# Nanobody mutations against a bacterial phosphohydrolase

The starting design is a 113-residue nanobody modelled against helices and loops of a bacterial phosphohydrolase. All structures and binding effects here are computed predictions, not experimental measurements.

Target sequence: MGDSLTGLIVATTLVLPSKKLIDVDSPMVLRRFGERSFAKGTRRENIQMCQEKIGLSLEEFVRISLESMQKISNDLGL

Starting nanobody: DVQLQASGGGSVQAGGSLRLSCVASQNIRSFLLMGWYRQVPGSQRERVALIHEDLTSYAGSVEGRFTISRDNAKNSIYLQMNNLKPEDSAVYYCRAIGSGFYWGQGTQVTVSS

A model of the two together, with the target as the first chain:
Amino acid sequence: MGDSLTGLIVATTLVLPSKKLIDVDSPMVLRRFGERSFAKGTRRENIQMCQEKIGLSLEEFVRISLESMQKISNDLGL
Amino acid sequence: DVQLQASGGGSVQAGGSLRLSCVASQNIRSFLLMGWYRQVPGSQRERVALIHEDLTSYAGSVEGRFTISRDNAKNSIYLQMNNLKPEDSAVYYCRAIGSGFYWGQGTQVTVSS
């Protein structure tokens, strides 16, 4: 259910000059979410379905997910 | 049960090229990340290249010389290694991240002066 957002966060990381997950923030991810041409393999409707089921705003869902991924950035290799 | 089979290693003189292949036992579109790592005896495995969809990342020491790519139809990723240097000598491992963390068996690359 959250796999689509993790994919968007990875794509957002890899377009940065640094390509480091620690350098990604929530506004970057939210901007990329709104860009329909970015990461076309990411199913944005799946992100919205998960967000609606959790009962969080999109901003809160992105923030929590990004923080969780940043905690394991070394395991991800990002 | 994910299986990753790496191949294409060998011995080459400095300045030469090699192409590594890694075939997965399942659909590689299901992975979050795939990549190549390498290990010199006595050291930890180091990241060489990562791929997600069409996006890539490289260690600074190989940027401009190595290219990671993928072929969804063949369930494979590749590492094209050009202008090889003796410091590139290592065992190269394919890696996939999805429902878990998976490693291939490794393939030896040896670059001589």
């Amino acid at each position: 259910m959250g796999d689509s957002l993790t994919g968007l966060i990875v794509a957002t990381t890899l377009v940065l000059p640094s390509k480091k997950l620690i350098d990604v923030d929530s506004p970057m991810v939210l901007r990329r979410f709104g860009e329909r041409s970015f990461a076309k393999g990411t199913r944005r409707e799946n992100i919205q379905m998960c967000q609606e089921k959790i009962g969080l705003s999109l901003e809160e869902f992105v923030r929590i997910s990004l923080e969780s991924m940043q905690k394991i950035s070394n395991d991800l290799g990002l | 049960d994910v299986q990753l089979q790496a191949s294409g290693g060998g011995s080459v003189q400095a300045g030469g090229s090699l192409r590594l292949s890694c075939v997965a036992s399942q659909n590689i579109r299901s992975f979050l990340l795939m990549g190549w790592y390498r290990q010199v005896p006595g050291s930890q495995r180091e990241r060489v290249a990562l791929i997600h969809e069409d996006l890539t990342s490289y260690a600074g020491s190989v940027e401009g010389r190595f290219t990671i790519s993928r072929d969804n139809a063949k369930n494979s990723i590749y590492l094209q290694m050009n202008n090889l240097k003796p410091e590139d000598s290592a065992v190269y491992y394919c890696r996939a991240i999805g429902s878990g963390f998976y490693w291939g068996q490794g393939t030896q690359v040896t670059v001589s002066s």

Numbering runs sequentially along each chain, without an antibody numbering scheme. The binder's Leu32 and Leu33 (CDR1) and His52 and Leu55 (CDR2) cover the target's N-terminal helix, from Thr6 to Val15, while its Thr56 and Ser57 meet target Lys19. Framework Arg47 and CDR3 residues Arg95, Ile97 and Phe101 engage the target's C-terminal end, from Asp75 to Gly77.

Each trial mutates the template, meaning the best design so far, and is compared with it.

## Trial 1: Leu55Phe + Phe101Tyr

Leu55Phe + Phe101Tyr is predicted to weaken the interaction greatly. In the template, Leu55 lies against target Ala11, Leu14 and Val15, and Phe101 against target Asp75. The variant cannot be placed reliably, so neither the new ring nor the added hydroxyl can be singled out.

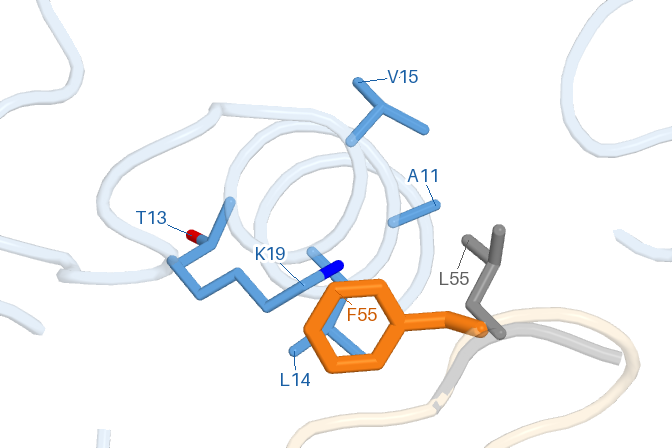
Leu55Phe laid onto the template's pose near target Ala11, Leu14 and Val15, with the old side chain gray, the new one orange and target residues blue. Dashes in these pictures mark polar contacts in a single prediction; the text follows the consensus of the predictions, so the two can differ.

## Trial 2: Leu50Asn

Leu50Asn produces much tighter predicted binding and is carried forward. In CDR2, Leu50 only grazes target Leu76, Gly77 and Leu78, whereas Asn50 hydrogen-bonds to the Gly77 backbone. Binder Arg95 also gains a bond to the target's Leu76 backbone. A small amide seems to suit this exposed main chain, enough to outweigh the loss of bonds from binder Arg47 and His52 to target Gly77 and Gly7, respectively.

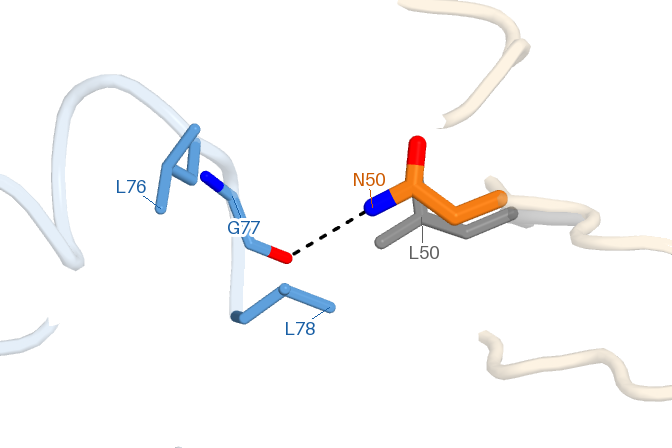
Leu50Asn beside target Leu76, Gly77 and Leu78.

## Trial 3: Leu55Trp

Leu55Trp yields a binder expected to grip less firmly than the template. The pose changes, and Trp55 rests on target Glu60, Arg63 and Ile64. The indole is probably too bulky for leucine's place on target Ala11, Leu14 and Val15.

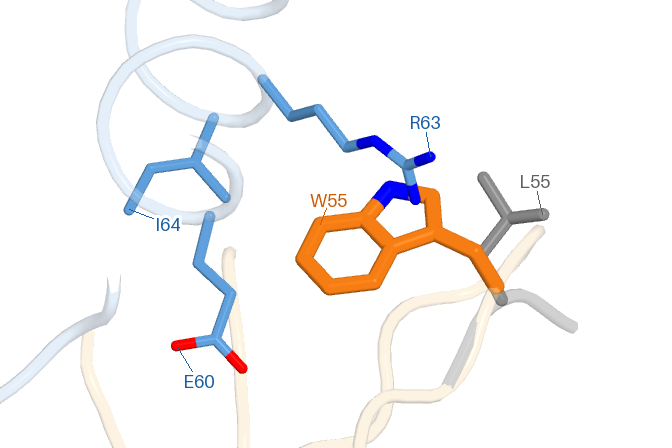
Leu55Trp with target Glu60, Arg63 and Ile64, the old binder laid onto the new pose.

## Trial 4: Arg29Glu + Asn50Leu + Ser57Asp

Arg29Glu + Asn50Leu + Ser57Asp sharply weakens the modelled interaction. Arg29 in CDR1 has no stable contact to lose, but Asn50 bonds to target Gly77 and Ser57 touches target Lys19. No dependable pose emerges. Removing the amide is a plausible cause, though the added negative charges may also matter.

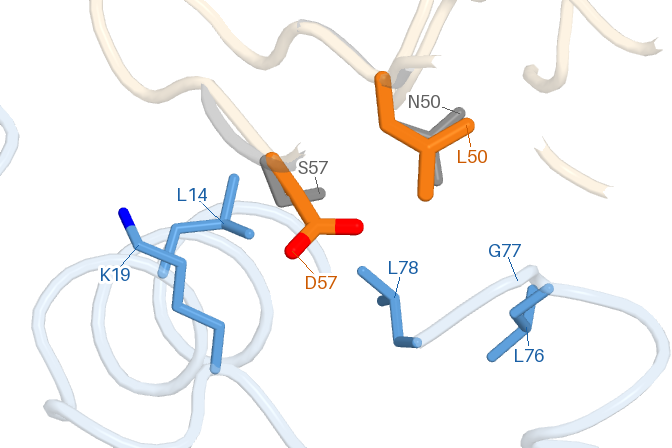
Ser57Asp and Asn50Leu laid onto the template's pose near target Lys19 and Gly77.

## Trial 5: Asn50Leu + Glu53Tyr

What Asn50Leu + Glu53Tyr produces is far weaker predicted binding. Leu50 touches target Gly77 but has no polar side chain to bond with it. Tyr53 in CDR2 settles on target Gly41, where Glu53 only brushes Ala39 and Gly41. The pose shifts, and binder Arg95 and Phe101 lose their contacts with target Leu76.

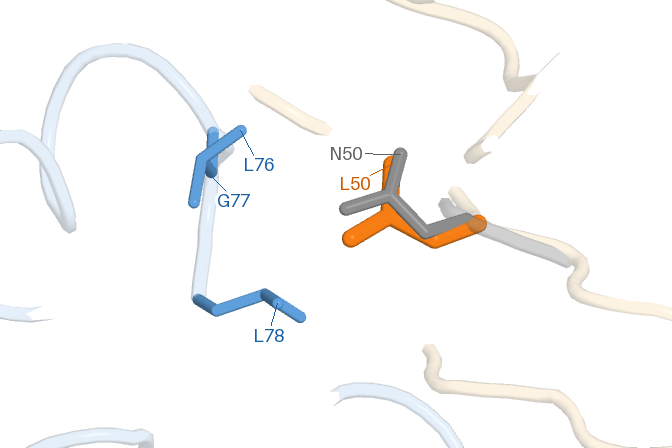
Asn50Leu beside target Leu76, Gly77 and Leu78.

## Trial 6: Phe31Leu + Asn50Leu + Gly98Thr

Phe31Leu + Asn50Leu + Gly98Thr gives a looser predicted grip than the template. Positions 31 (CDR1) and 98 (CDR3) make no lasting contact before or after. Leu50 gives up the bond to target Gly77, and binder Arg95 loses its bond to target Leu76. This suggests position 50 is the cause, without isolating it.

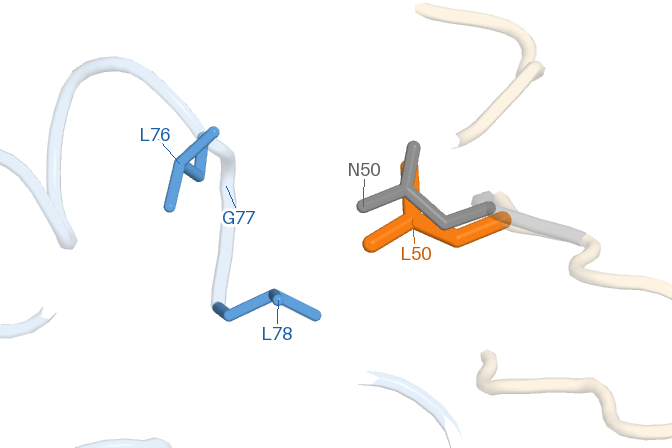
Asn50Leu with the target's Leu76 to Leu78 segment.

## Trial 7: Leu32His + Thr56Trp

Leu32His + Thr56Trp is predicted to strengthen the interaction, and both mutations join the template. Leu32 sits on target Thr6 and Val10, whereas His32 lies against Asp3 and Thr6 and hydrogen-bonds to the Asp3 backbone. A polar ring may fit the start of this helix better. Trp56 keeps the main-chain bond to target Lys19, and binder Glu53 gains a bond to the target's Gly41 backbone. The credit cannot be divided between the mutations.

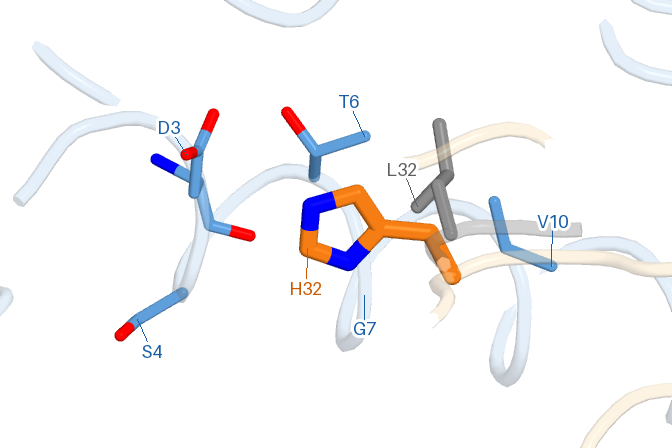
Leu32His beside target Asp3, Thr6 and Val10.

## Trial 8: His32Leu + Phe101Gly

The computed result of His32Leu + Phe101Gly is weaker binding. Leu32 returns to target Thr6 and Val10, without the Asp3 bond, and glycine removes the ring that covers target Asp75 and Leu76. Bonds from binder Glu53 to target Gly41 and from binder Arg95 to target Leu76 also disappear. Either mutation could account for the decline.

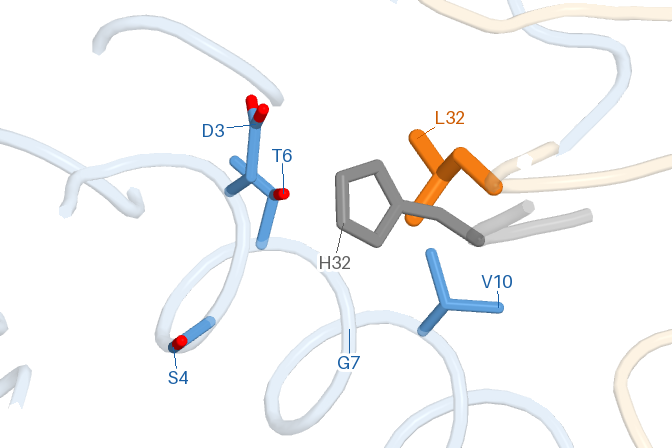
His32Leu beside target Asp3, Thr6 and Val10.

## Trial 9: Glu53Trp

Glu53Trp yields a binder predicted to hold much less firmly than the template. Glu53 rests on target Ala39 and bonds to the Gly41 backbone, while Trp53 finds no consistent partner. This target loop appears to suit a flexible hydrogen-bond acceptor better than a large ring.

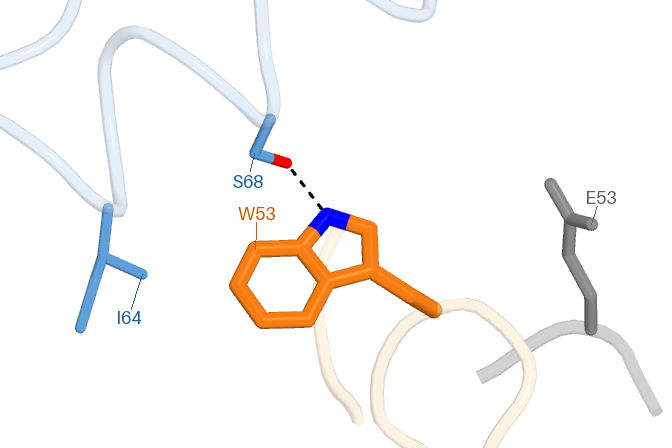
Glu53Trp with target Ile64 and Ser68, the old binder laid onto the new pose.

## Trial 10: Phe31Leu + Ser57Asn + Ile97Leu

Phe31Leu + Ser57Asn + Ile97Leu strengthens the modelled interaction, and all three are carried forward. Ser57 touches only target Lys19, while the longer Asn57 also reaches Leu14 and hydrogen-bonds to the Gly77 backbone. Leu97 sits on target Leu76 as isoleucine does, and position 31 stays out of contact. Asn57 is the most visible change, but that does not establish it as the cause.

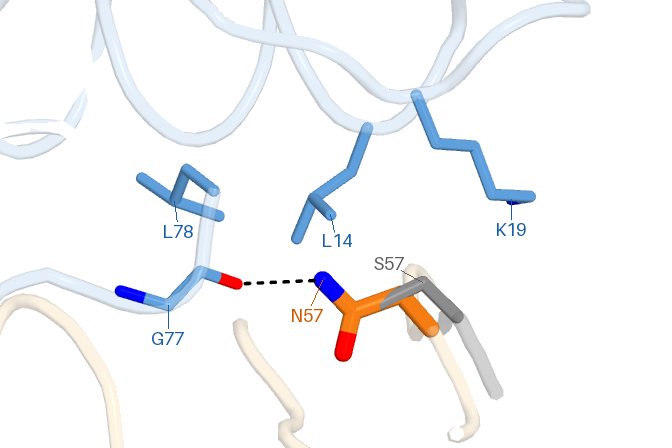
Ser57Asn among target Leu14, Lys19 and Gly77.

## Trial 11: Leu55Thr + Asn57Ser + Arg95Phe

Leu55Thr + Asn57Ser + Arg95Phe produces much weaker predicted binding. It shrinks the hydrophobic residue on target Ala11 and Leu14, shortens the one reaching Gly77, and removes the arginine bonded to the Asp75 and Leu76 backbone. With no trustworthy pose for the variant, these effects cannot be separated.

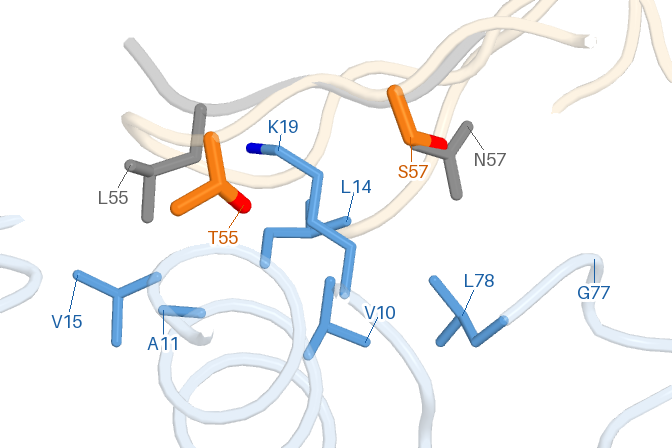
Asn57Ser and Leu55Thr laid onto the template's pose near target Ala11, Leu14, Lys19 and Gly77.

## Trial 12: Asn57Ser

Asn57Ser gives a binder expected to grip about as firmly as the template, which keeps Asn57. Serine retains target Lys19 but loses Leu14 and the Gly77 bond. New contacts may compensate: binder Leu33 with target Val10, binder His52 with target Gly7, and binder Glu53 with the target's Lys40 backbone. The gain in trial 10 therefore probably owes something to Leu31 or Leu97, although their contacts do not explain it.

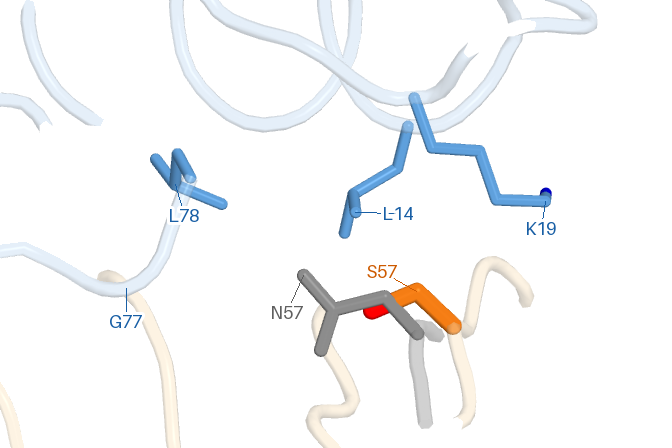
Asn57Ser among target Leu14, Lys19 and Gly77.

## Trial 13: Asn50Leu

Asn50Leu on its own is predicted to weaken the interaction severely. Leu50 lies against target Gly77 and Leu78 without asparagine's hydrogen bond. Framework Tyr37 and Arg47 pick up bonds to the target's Leu76 and Gly77 backbone, but CDR3 loosens: Arg95 and Leu97 lose target Leu76, and Phe101 loses target Asp75. Asn50 may hold the target's tail where CDR3 can engage it.

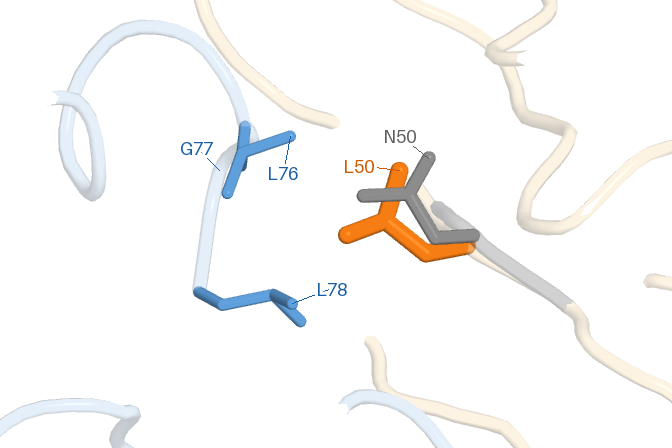
Asn50Leu next to target Leu76, Gly77 and Leu78.

## Trial 14: Leu33Met + Arg95Met

What Leu33Met + Arg95Met produces in the model is weaker binding. Met33 keeps leucine's contact with target Leu78 and adds Val10. Met95 cannot replace arginine's bonds to the target's Asp75 and Leu76 backbone, and makes no persistent contact. Binder Tyr37, Arg47 and Asn50 form new bonds to the target's tail, apparently without making up the difference. Losing arginine is the likelier cause, though it is not isolated.

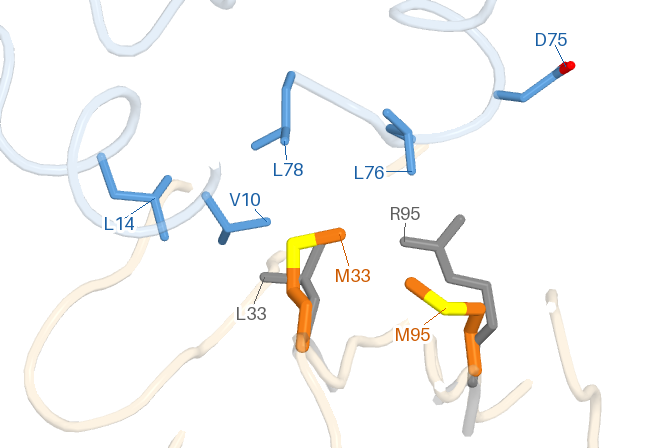
Leu33Met and Arg95Met with target Val10, Asp75, Leu76 and Leu78.

## Trial 15: Leu33Phe + Asn57Gly

Leu33Phe + Asn57Gly leaves a far looser predicted grip than the template, and the variant's placement is uncertain. Phenylalanine might crowd target Leu78, where Leu33 sits. Glycine removes the side chain that meets target Leu14, Lys19 and Gly77, and may make CDR2 more flexible.

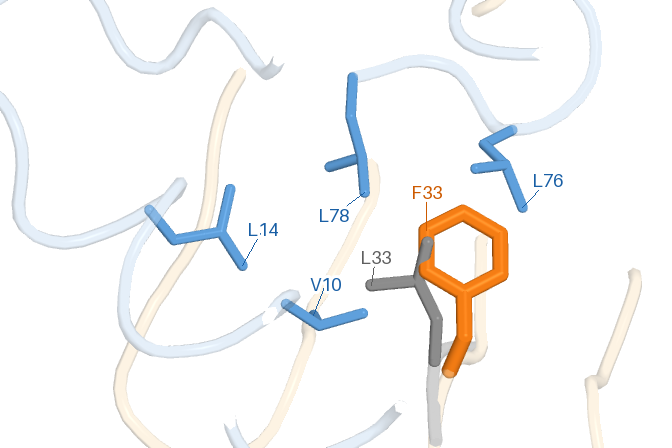
Leu33Phe laid onto the template's pose near target Val10, Leu14, Leu76 and Leu78.

## Trial 16: Leu55Val + Leu97Arg + Phe101Tyr

Leu55Val + Leu97Arg + Phe101Tyr is expected to weaken the interaction greatly. Valine has less reach toward target Ala11 and Leu14, arginine puts a charge where Leu97 meets target Leu76, and tyrosine adds a hydroxyl near target Asp75 and Leu76. Any could be responsible, as no convincing pose is found.

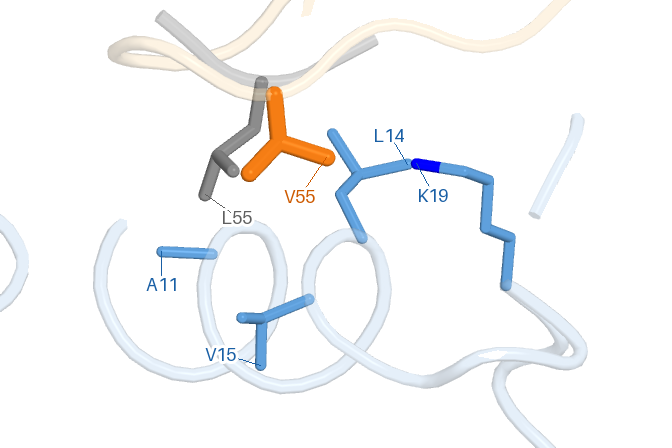
Leu55Val laid onto the template's pose near target Ala11, Leu14 and Val15.

## Trial 17: Arg95Lys

Arg95Lys produces essentially unaltered predicted binding, and the template keeps Arg95. Lysine preserves the bond to the target's Asp75 backbone but not to Leu76. Binder His32, Leu33 and Phe101 gain contacts with target Gly2, Val10 and Ile72, respectively. A positively charged donor seems sufficient here, plausibly because backbone carbonyls are exposed at the helix end.

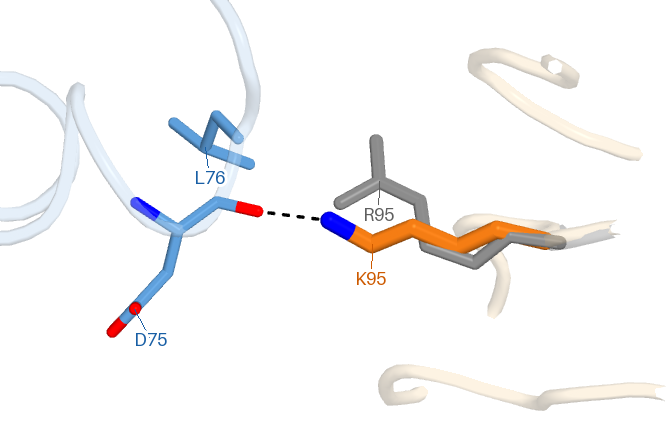
Arg95Lys beside target Asp75 and Leu76.

## The final design

The best design is the template from trial 10, carrying Phe31Leu + Leu32His + Leu50Asn + Thr56Trp + Ser57Asn + Ile97Leu. Its interface is modelled with confidence, and it is predicted to bind much more strongly than the starting design.

Final nanobody: DVQLQASGGGSVQAGGSLRLSCVASQNIRSLHLMGWYRQVPGSQRERVANIHEDLWNYAGSVEGRFTISRDNAKNSIYLQMNNLKPEDSAVYYCRALGSGFYWGQGTQVTVSS

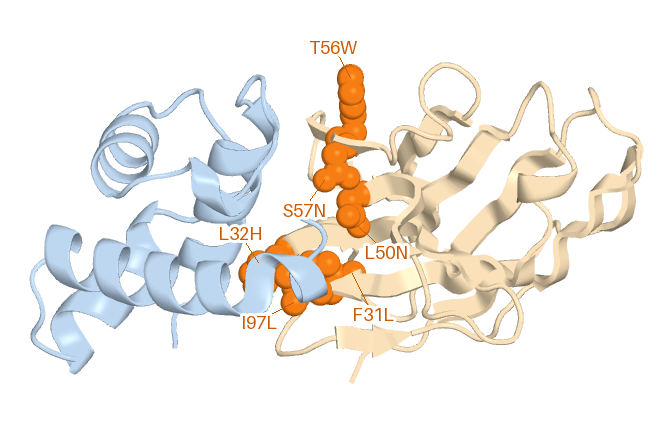
The whole final complex, with the target pale blue, the binder pale orange and side chains that differ from the start as orange spheres.

## What this target wants from a binder

The predictions favor polar side chains that hydrogen-bond to the target's backbone, with moderately sized hydrophobic residues alongside. Binder Asn50, facing target Gly77, has the clearest support. Position 95 works with arginine or lysine against target Asp75, and Glu53 suits the target's loop at Ala39 to Gly41. His32, facing target Asp3, and Trp56, beside target Lys19, are favored as a pair. Position 57 accepts asparagine or serine.

For packing, the predictions favor keeping binder Leu55 on target Ala11 and Leu14, Leu33 on target Leu78, and Leu97 and Phe101 around target Leu76. Binder His52 stays against the target's N-terminal helix, but is never varied.

The clearest things to avoid are leucine at position 50 and tryptophan at 53 or 55. Other replacements at 55, uncharged residues at 95, and changes to Leu33, Leu97 or Phe101 in the template of the time fare poorly in combinations, apart from the retained Ile97Leu, so their individual effects remain uncertain.